The site on this target, a TIGR02453 family protein from Maritalea, poses a mixed chemical problem. Its strands present histidines and nonpolar side chains, while the surrounding loops carry exposed aromatic rings among lysines and arginines. A binder has to cover the greasy surfaces while accommodating the charges beside them.

Target sequence: MNIENVQAFLAALEKNNEKAWFDDHKQTYQDDIVTPILSLVAAVHEPLAALNPPLRAEAKTNGSLRRIYRDTRFSKDKTPYNTHVHLVFWAGHHATKSPGTHIALHKDGYGFGAGFWALDKEQLARMRAQIVSDEGKKISDVVGAVEAHGVQLMAPQLARVPRGFDADVPYANWLKYKGLVVRNARQPYDPAVFNNVDKLRDFVVEICANMSPLNRYLMEHVF

Starting binder, a helical minibinder of 87 residues: MSEEEREKAREEAIDLLEGLIKMLEKNPNAKEEVIERIFEYLFEGSSAYEEKMFQLLSMAASFEEDESQNLINYIKKMLDEVKKEGQ

Co-folded model of the target and the binder:
């Protein structure tokens, strides 16, 4: 990957976010973003499948490389394209309905995160049953293990312990969560990593491996 | 964050919330589209409103298909709160 070219394309797309400009620069998008990213996704396929939980890596557009198109039907902002690159590697059947690890590339840096943002009723009930069980400490240990790698858990969605639960049980504050998501602040690019195919592959595998405890907790107890 | 950056973030949050209401009013069964739209907003990066939008995302997931008016009312309440922050 040429990360300087990726950054320059995303900056130019932000300033010229319209179909005519994108169509005129579509070859640059293919050569500097799509082709290198799909090669990266293919290179991480086997090591990610070996994780616990196994992660899927699908080397196709709208697979692990998400689409660049924005849905503008209900927005005053009619710019047609996202100005970031979105990668996802997921545990389970569906990229948008499974726990996973996400990586974002922006014009000025990158970020990553993991977990799942919006548990349904049955998933939420299973997580809460685990929290109030004799092994309720596990969620705290799991989140601590992934936070040690420079991510932070997003704030809980509820201000209080929900009705039907004893607020005095150990780990009751975890009942305030309806989704578990960790992410880091945007990081500057290291060109020594991002411009080296083998180092970038190993870095992506490392990110996903470091987030495994959270994805494993969700797959074992919640999904 | 500068005052200009805060006001831009506020305008973007208002646009998102108004769009979600229109989406649900046009199609009461659009809960999954609502969730996806909030997720894409949060994926763009940090915002002064990201905690509110995470709260909304998780709340939207907990509403049943036949509770779309309750979800609309929740979004309208949040929209009113965001609008008042600029007064």
């Amino acid at each position: 990957m040429n990360i300087e070219n990726v950054q320059a394309f995303l900056a130019a797309l932000e300033k010229n976010n319209e179909k005519a400009w994108f169509d005129d620069h579509k070859q640059t998008y293919q050569d500097d973003i799509v082709t290198p990213i799909l090669s990266l996704v293919a290179a991480v396929h086997e090591p990610l499948a070996a994780l616990n939980p196994p992660l899927r890596a699908e080397a196709k557009t709208n697979g692990s490389l998400r689409r660049i198109y924005r849905d503008t039907r209900f927005s005053k902002d009619k710019t047609p394209y996202n100005t970031h690159v979105h990668l996802v590697f997921w545990a389970g059947h569906h990229a948008t309905k499974s726990p996973g690890t996400h990586i974002a590339l922006h014009k000025d840096g990158y970020g990553f995160g993991a977990g799942f943002w919006a548990l349904d009723k049955e998933q939420l009930a299973r997580m809460r049953a685990q929290i109030v069980s004799d092994e309720g400490k596990k969620i705290s240990d799991v989140v601590g293990a992934v936070e040690a790698h420079g991510v932070q858990l997003m704030a809980p969605q509820l201000a209080r312990v929900p009705r039907g639960f004893d607020a005095d049980v150990p780990y009751a504050n975890w009942l305030k969560y309806k989704g578990l998501v960790v992410r880091n602040a945007r990081q500057p690019y290291d060109p020594a990593v991002f411009n080296n195919v083998d180092k970038l592959r190993d870095f992506v595998v490392e990110i996903c491996a470091n987030m495994s405890p959270l994805n494993r907790y969700l797959m074992e107890h919640v999904f | 964050m500068s005052e200009e950056e805060r006001e831009k973030a506020r305008e973007e949050a208002i646009d998102l919330l108004e769009g979600l209401i229109k989406m649900l009013e046009k199609n009461p069964n659009a809960k999954e589209e609502v969730i996806e739209r909030i997720f894409e907003y949060l994926f763009e990066g940090s915002s002064a409103y990201e905690e509110k939008m995470f709260q909304l995302l998780s709340m939207a997931a907990s509403f049943e298909e036949d509770e779309s008016q309750n979800l609309i009312n929740y979004i309208k309440k949040m929209l009113d709160e965001v609008k008042k922050e600029g007064q």

All structures and effects described here were computed, and none was measured by experiment. Each mutant was made from, and compared with, the best design up to that point, called the parent sequence.

## Mutant 1: Ser62Glu

Ser62Glu, in the binder's third helix, increased predicted affinity. Serine had hydrogen-bonded to the target's Lys178, whereas glutamate lay against that lysine and formed a salt bridge. The charge pairing probably helped, although nearby contacts also shifted, and binder Ser58 lost its hydrogen bond to the backbone of target Trp117. This mutant became the parent sequence.

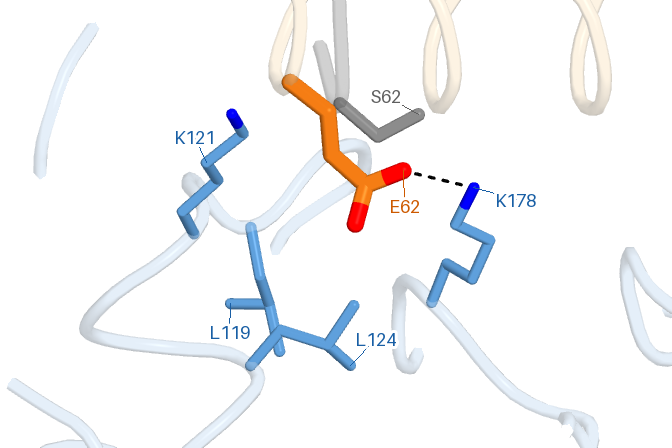
Ser62Glu, with the old side chain in gray, the new one in orange, and target Leu119, Lys121, Leu124 and Lys178 in blue. Each close-up shows one of several predicted models, with close polar atoms joined by dashes; some don't hold up in repeat predictions, and the text doesn't count them.

## Mutant 2: Asp15Glu

For Asp15Glu, in the first helix, the prediction was much weaker binding. Aspartate had nestled against the target's Ser75 and Lys76, hydrogen-bonding to the serine and to the lysine's backbone. Glutamate reached the backbone of Lys76 and Asp77 but lost Ser75. With the charge unchanged, the extra methylene was the likely problem, and the mutation was dropped.

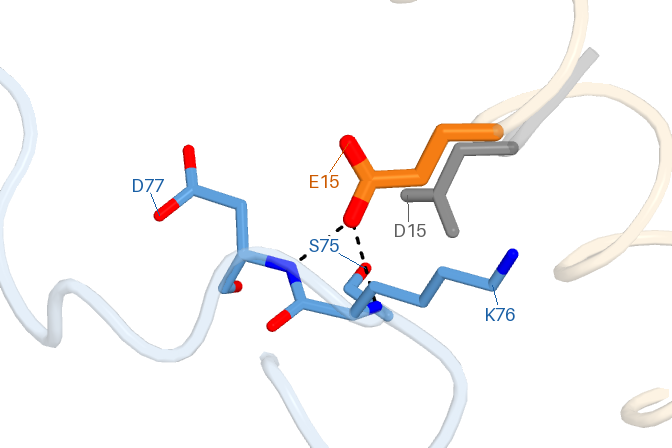
Asp15Glu beside target Ser75, Lys76 and Asp77.

## Mutant 3: Phe39Leu and Met59Gln

Phe39Leu with Met59Gln was expected to leave the complex about as stable as before. In the second helix, Phe39 had touched the target's His86 and Trp117, and leucine retained only Trp117. Binder residue 59 merely grazed target Lys178 in either form. The His86 contact thus seemed dispensable, but neither mutation was kept.

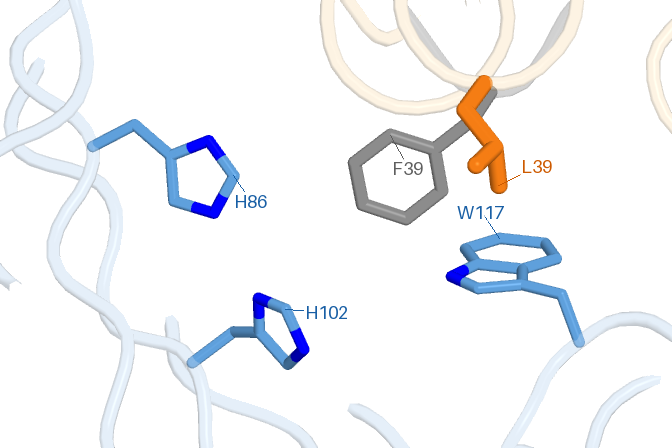
Phe39Leu with target His86, His102 and Trp117.

## Mutant 4: Phe43His and Phe54Ile

Following Phe43His and Phe54Ile, modelled affinity fell sharply. Phe43, in the second helix, had rested on the target's His84, His86 and Ala104; the more polar histidine met His86 and His102. In the third helix, isoleucine kept target Trp117 and Gln157 but gave up Met154, Gly179 and Val181. Reduced nonpolar burial was a plausible cause, though neither mutation could be blamed alone. Both were discarded.

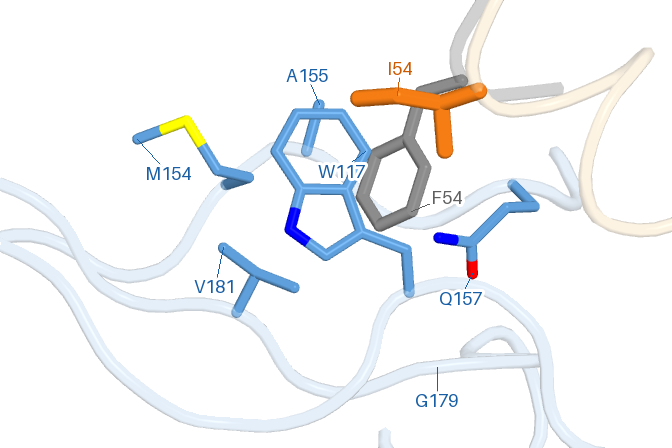
Phe54Ile with target Trp117, Met154, Gln157 and Val181.

## Mutant 5: Asp15Glu and Glu50Gln

The variant carrying Asp15Glu and Glu50Gln had far lower predicted affinity and was rejected. It could not be placed reliably on the target, so its new contacts were unknown. Glutamine removed the charge that binder Glu50 had paired with target Arg183, but Asp15Glu had been damaging enough alone to leave that cost uncertain.

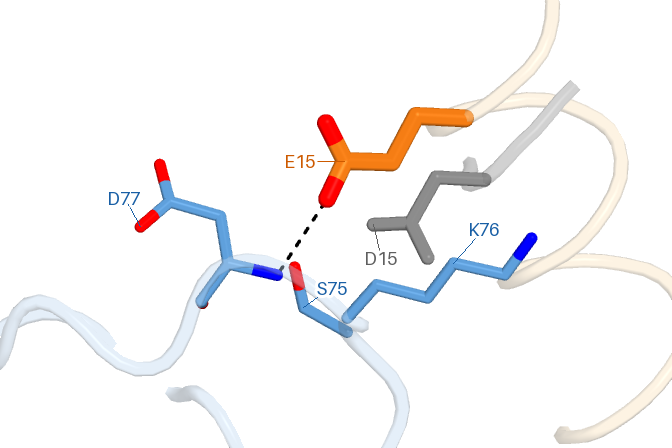
Asp15Glu near target Ser75, Lys76 and Asp77.

## Mutant 6: Met23Thr and Glu62Gln

With Met23Thr and Glu62Gln, computed binding was essentially unchanged. Threonine still touched the target's Phe74, although binder Lys22 and Lys26 lost that ring. Glutamine exchanged the salt bridge to target Lys178 for contact with Lys121 and a hydrogen bond to the Leu119 backbone, which may have compensated. The parent sequence stayed.

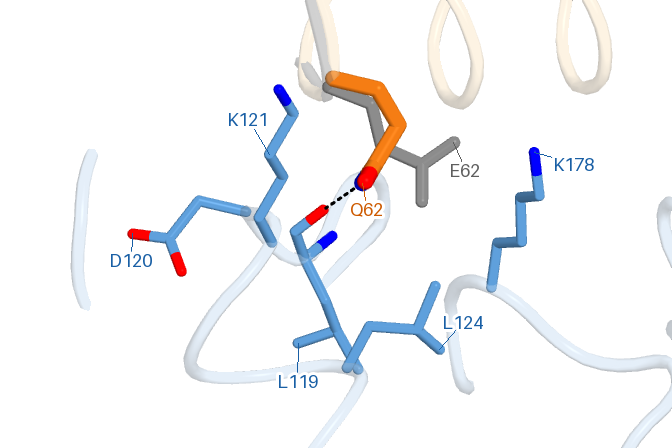
Glu62Gln among target Leu119, Lys121 and Lys178.

## Mutant 7: Met23Gln and Glu44Ala

Met23Gln with Glu44Ala was expected to strengthen the complex. Glutamine preserved methionine's contact with target Phe74, while residue 44 only skimmed the target's His84, His106 and Arg186 before and after. A close approach between binder Arg37 and target Arg70 disappeared. Relief of that repulsion may have helped, as may alanine's preference for helices, but the contacts gave no clear explanation. Both mutations were carried forward.

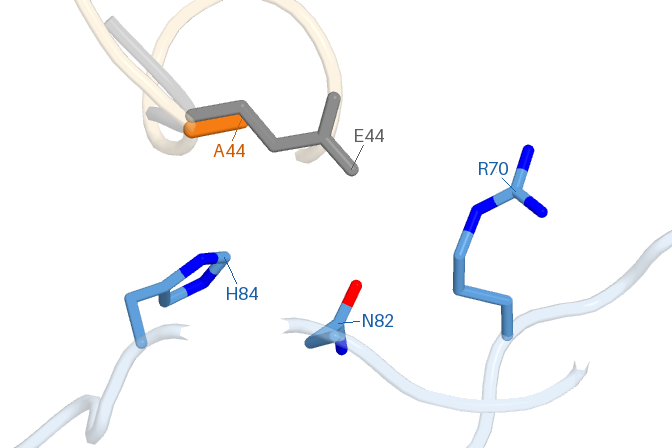
Glu44Ala with target Arg70, Asn82 and His84.

## Mutant 8: Phe43Trp and Leu57Ala

Predicted affinity rose following Phe43Trp and Leu57Ala. Tryptophan kept the target's His86 and His102, left His84 and Ala104, and reached Gly113, Ala114, Trp117 and Val181. Alanine at 57 withdrew from target Trp117, and binder Glu36 gained a hydrogen bond to target Thr96. The broad indole ring probably filled the space over the strands better, though it was never tested alone. This pair entered the parent sequence.

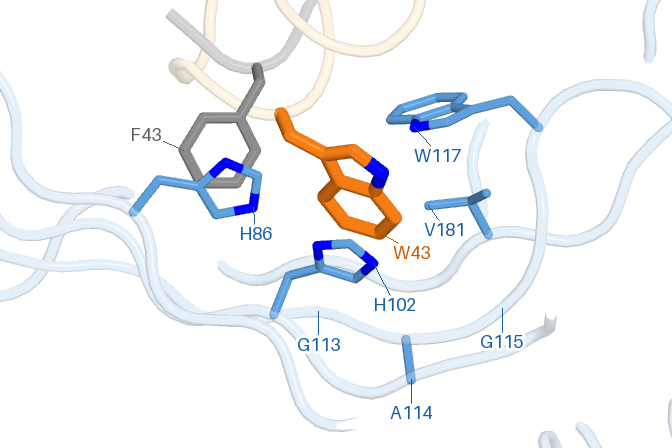
Phe43Trp with target His86, His102, Gly113, Ala114, Trp117 and Val181.

## Mutant 9: Gln23Glu, Trp43Met and Phe54Met

The combination of Gln23Glu, Trp43Met and Phe54Met lowered predicted affinity and was set aside. Residue 23 stayed on target Phe74, and Met54 held Trp117 and Met154 while losing Gln157 and Gly179. Met43 retained only target His86, suggesting that a slender, flexible chain could not replace the indole's surface.

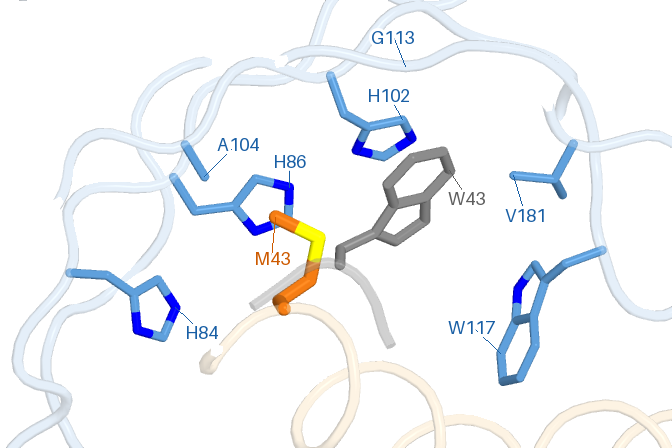
Trp43Met with target His86, His102, Trp117 and Val181.

## Mutant 10: Glu51Ala

For Glu51Ala, in the third helix, modelled binding was about the same. Glutamate had only brushed target Ala155, and alanine made no lasting contact. The position appeared peripheral, and the parent sequence kept its glutamate.

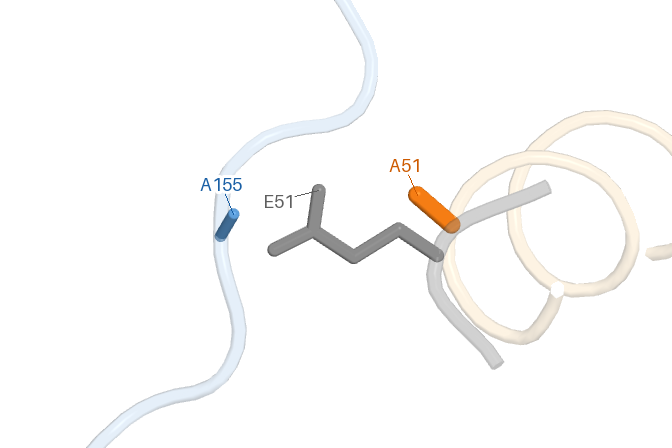
Glu51Ala beside target Ala155.

## Mutant 11: Leu42Val and Glu50Trp

Leu42Val with Glu50Trp was expected to weaken the complex greatly. Valine still touched target Trp117, but the backbone hydrogen bond from binder residue 42 to target Arg183 vanished. Tryptophan lay against Met154 and Arg183 without glutamate's salt bridge. Losing both polar links to that arginine probably outweighed the added bulk, and neither mutation was retained.

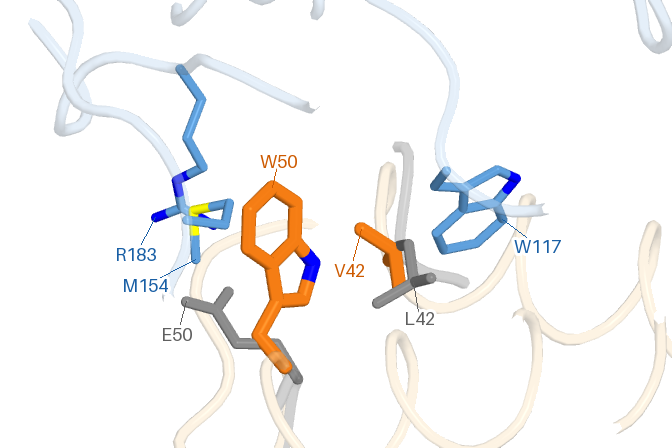
Glu50Trp and Leu42Val with target Trp117, Met154 and Arg183.

## Mutant 12: Glu62Tyr

Following Glu62Tyr, computed affinity decreased. Tyrosine left the target's Leu124 and Lys178 and settled against Lys121. Unlike the earlier glutamine, it made no hydrogen bond to offset the lost salt bridge, which may explain the difference. Glu62 remained.

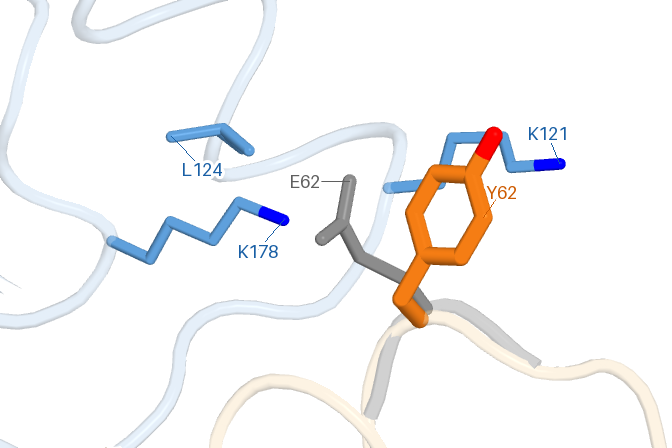
Glu62Tyr with target Lys121, Leu124 and Lys178.

## Mutant 13: Phe54Ala, Gln55Lys and Ala61Val

The variant with Phe54Ala, Gln55Lys and Ala61Val, all in the third helix, had higher predicted affinity. Ala54 kept target Trp117 but lost Met154, Gln157 and Gly179. Lys55 loosened its predecessor's contact with Gln157, and residue 61 shifted from target Ala118 to Asp120. These changes did not account for the gain, but they showed that position 54 could do without a ring in this setting. All three were carried forward.

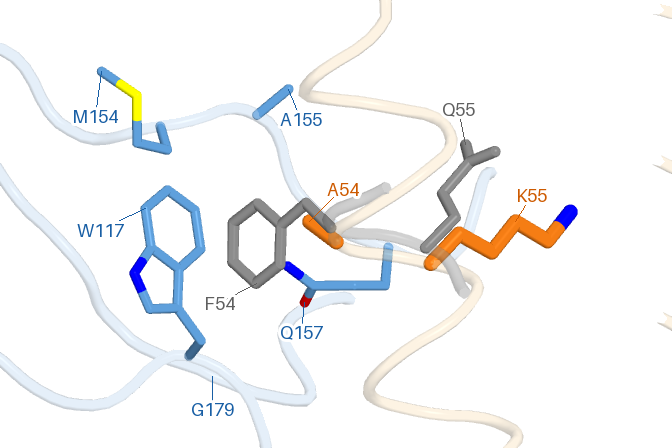
Phe54Ala and Gln55Lys with target Trp117, Met154 and Gln157.

## Mutant 14: Trp43Arg, Ala44Met and Glu50Tyr

For Trp43Arg, Ala44Met and Glu50Tyr, the prediction was a large loss of binding. Arginine placed a charge near the target's His86, His102 and Trp117 while abandoning Gly113, Ala114 and Val181. Met44 extended to target His86 and Ala104 but lost the backbone hydrogen bond to His106. Tyr50 touched Trp117, Met154 and Arg183 without a salt bridge. Any of these could have contributed, and all were discarded.

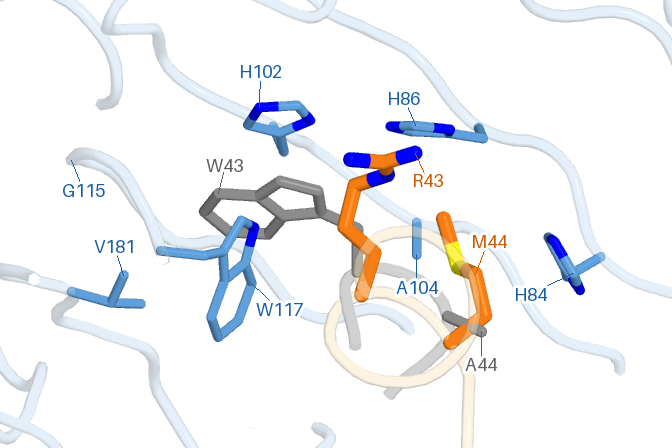
Trp43Arg and Ala44Met with target His84, His86, His102, Ala104 and Trp117.

## Mutant 15: Ala30Ser and Ser58Thr

Ala30Ser with Ser58Thr was expected to make little difference. Residue 30, in a binder loop, had no persistent target contact in either form. Threonine added target Ala118 and Gln157 to serine's Lys178 contact, with no evident benefit, so the parent sequence stood.

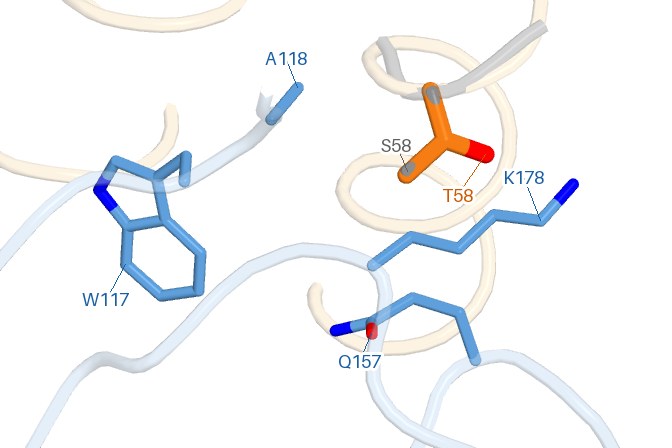
Ser58Thr with target Trp117, Ala118, Gln157 and Lys178.

## Mutant 16: Glu12Gln, Lys22Ala and Ser58Thr

Predicted affinity was roughly maintained following Glu12Gln, Lys22Ala and Ser58Thr. Residue 12 stayed clear of the target, and Thr58 repeated its added contacts. Alanine at 22 still touched target Phe74, suggesting that lysine's length and charge mattered little there. None of these mutations was adopted.

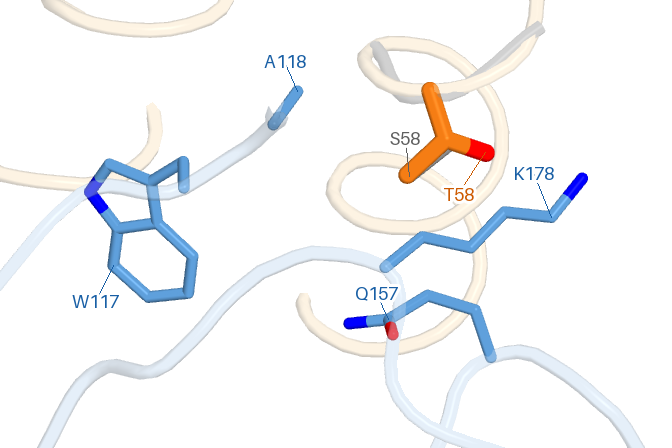
Ser58Thr near target Ala118, Gln157 and Lys178.

## What the target wants

The best design was mutant 13, which had a confidently modelled interface and was predicted to bind far better than the starting binder. It carried Met23Gln, Phe43Trp, Glu44Ala, Phe54Ala, Gln55Lys, Leu57Ala, Ala61Val and Ser62Glu.

Final sequence: MSEEEREKAREEAIDLLEGLIKQLEKNPNAKEEVIERIFEYLWAGSSAYEEKMAKLASMAVEFEEDESQNLINYIKKMLDEVKKEGQ

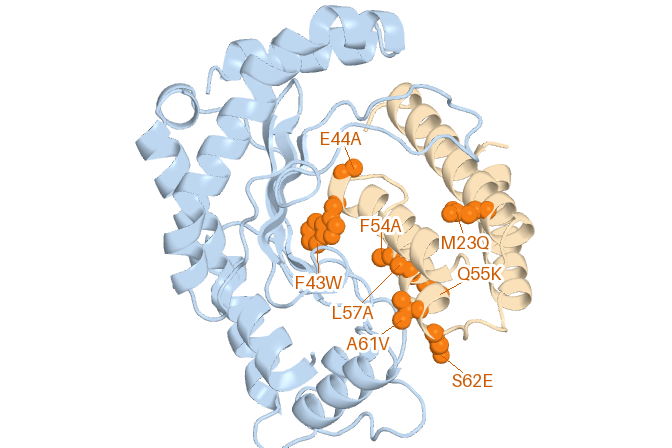
The final complex, with the target in pale blue, the binder in pale orange, and side chains that differ from the start as orange spheres.

The predictions favored a large aromatic side chain at binder position 43, with tryptophan spanning the target's His86, His102 and Val181, and nonpolar neighbors at 39 and 42 against target Trp117. Around this core they favored acidic side chains: a short aspartate at 15 for target Ser75 and Lys76, glutamate at 50 for Arg183, and glutamate at 62 for Lys178, where glutamine also seemed acceptable. Alanine served at binder positions 44, 54 and 57, while 22, 23, 51 and 58 tolerated the changes accepted or found neutral above.

The clearest things to avoid were lengthening Asp15 and putting tyrosine at 62. Every mutant that placed histidine, methionine or arginine at 43, or removed the charge at 50, was also predicted to bind less well, although those mutations always came with others.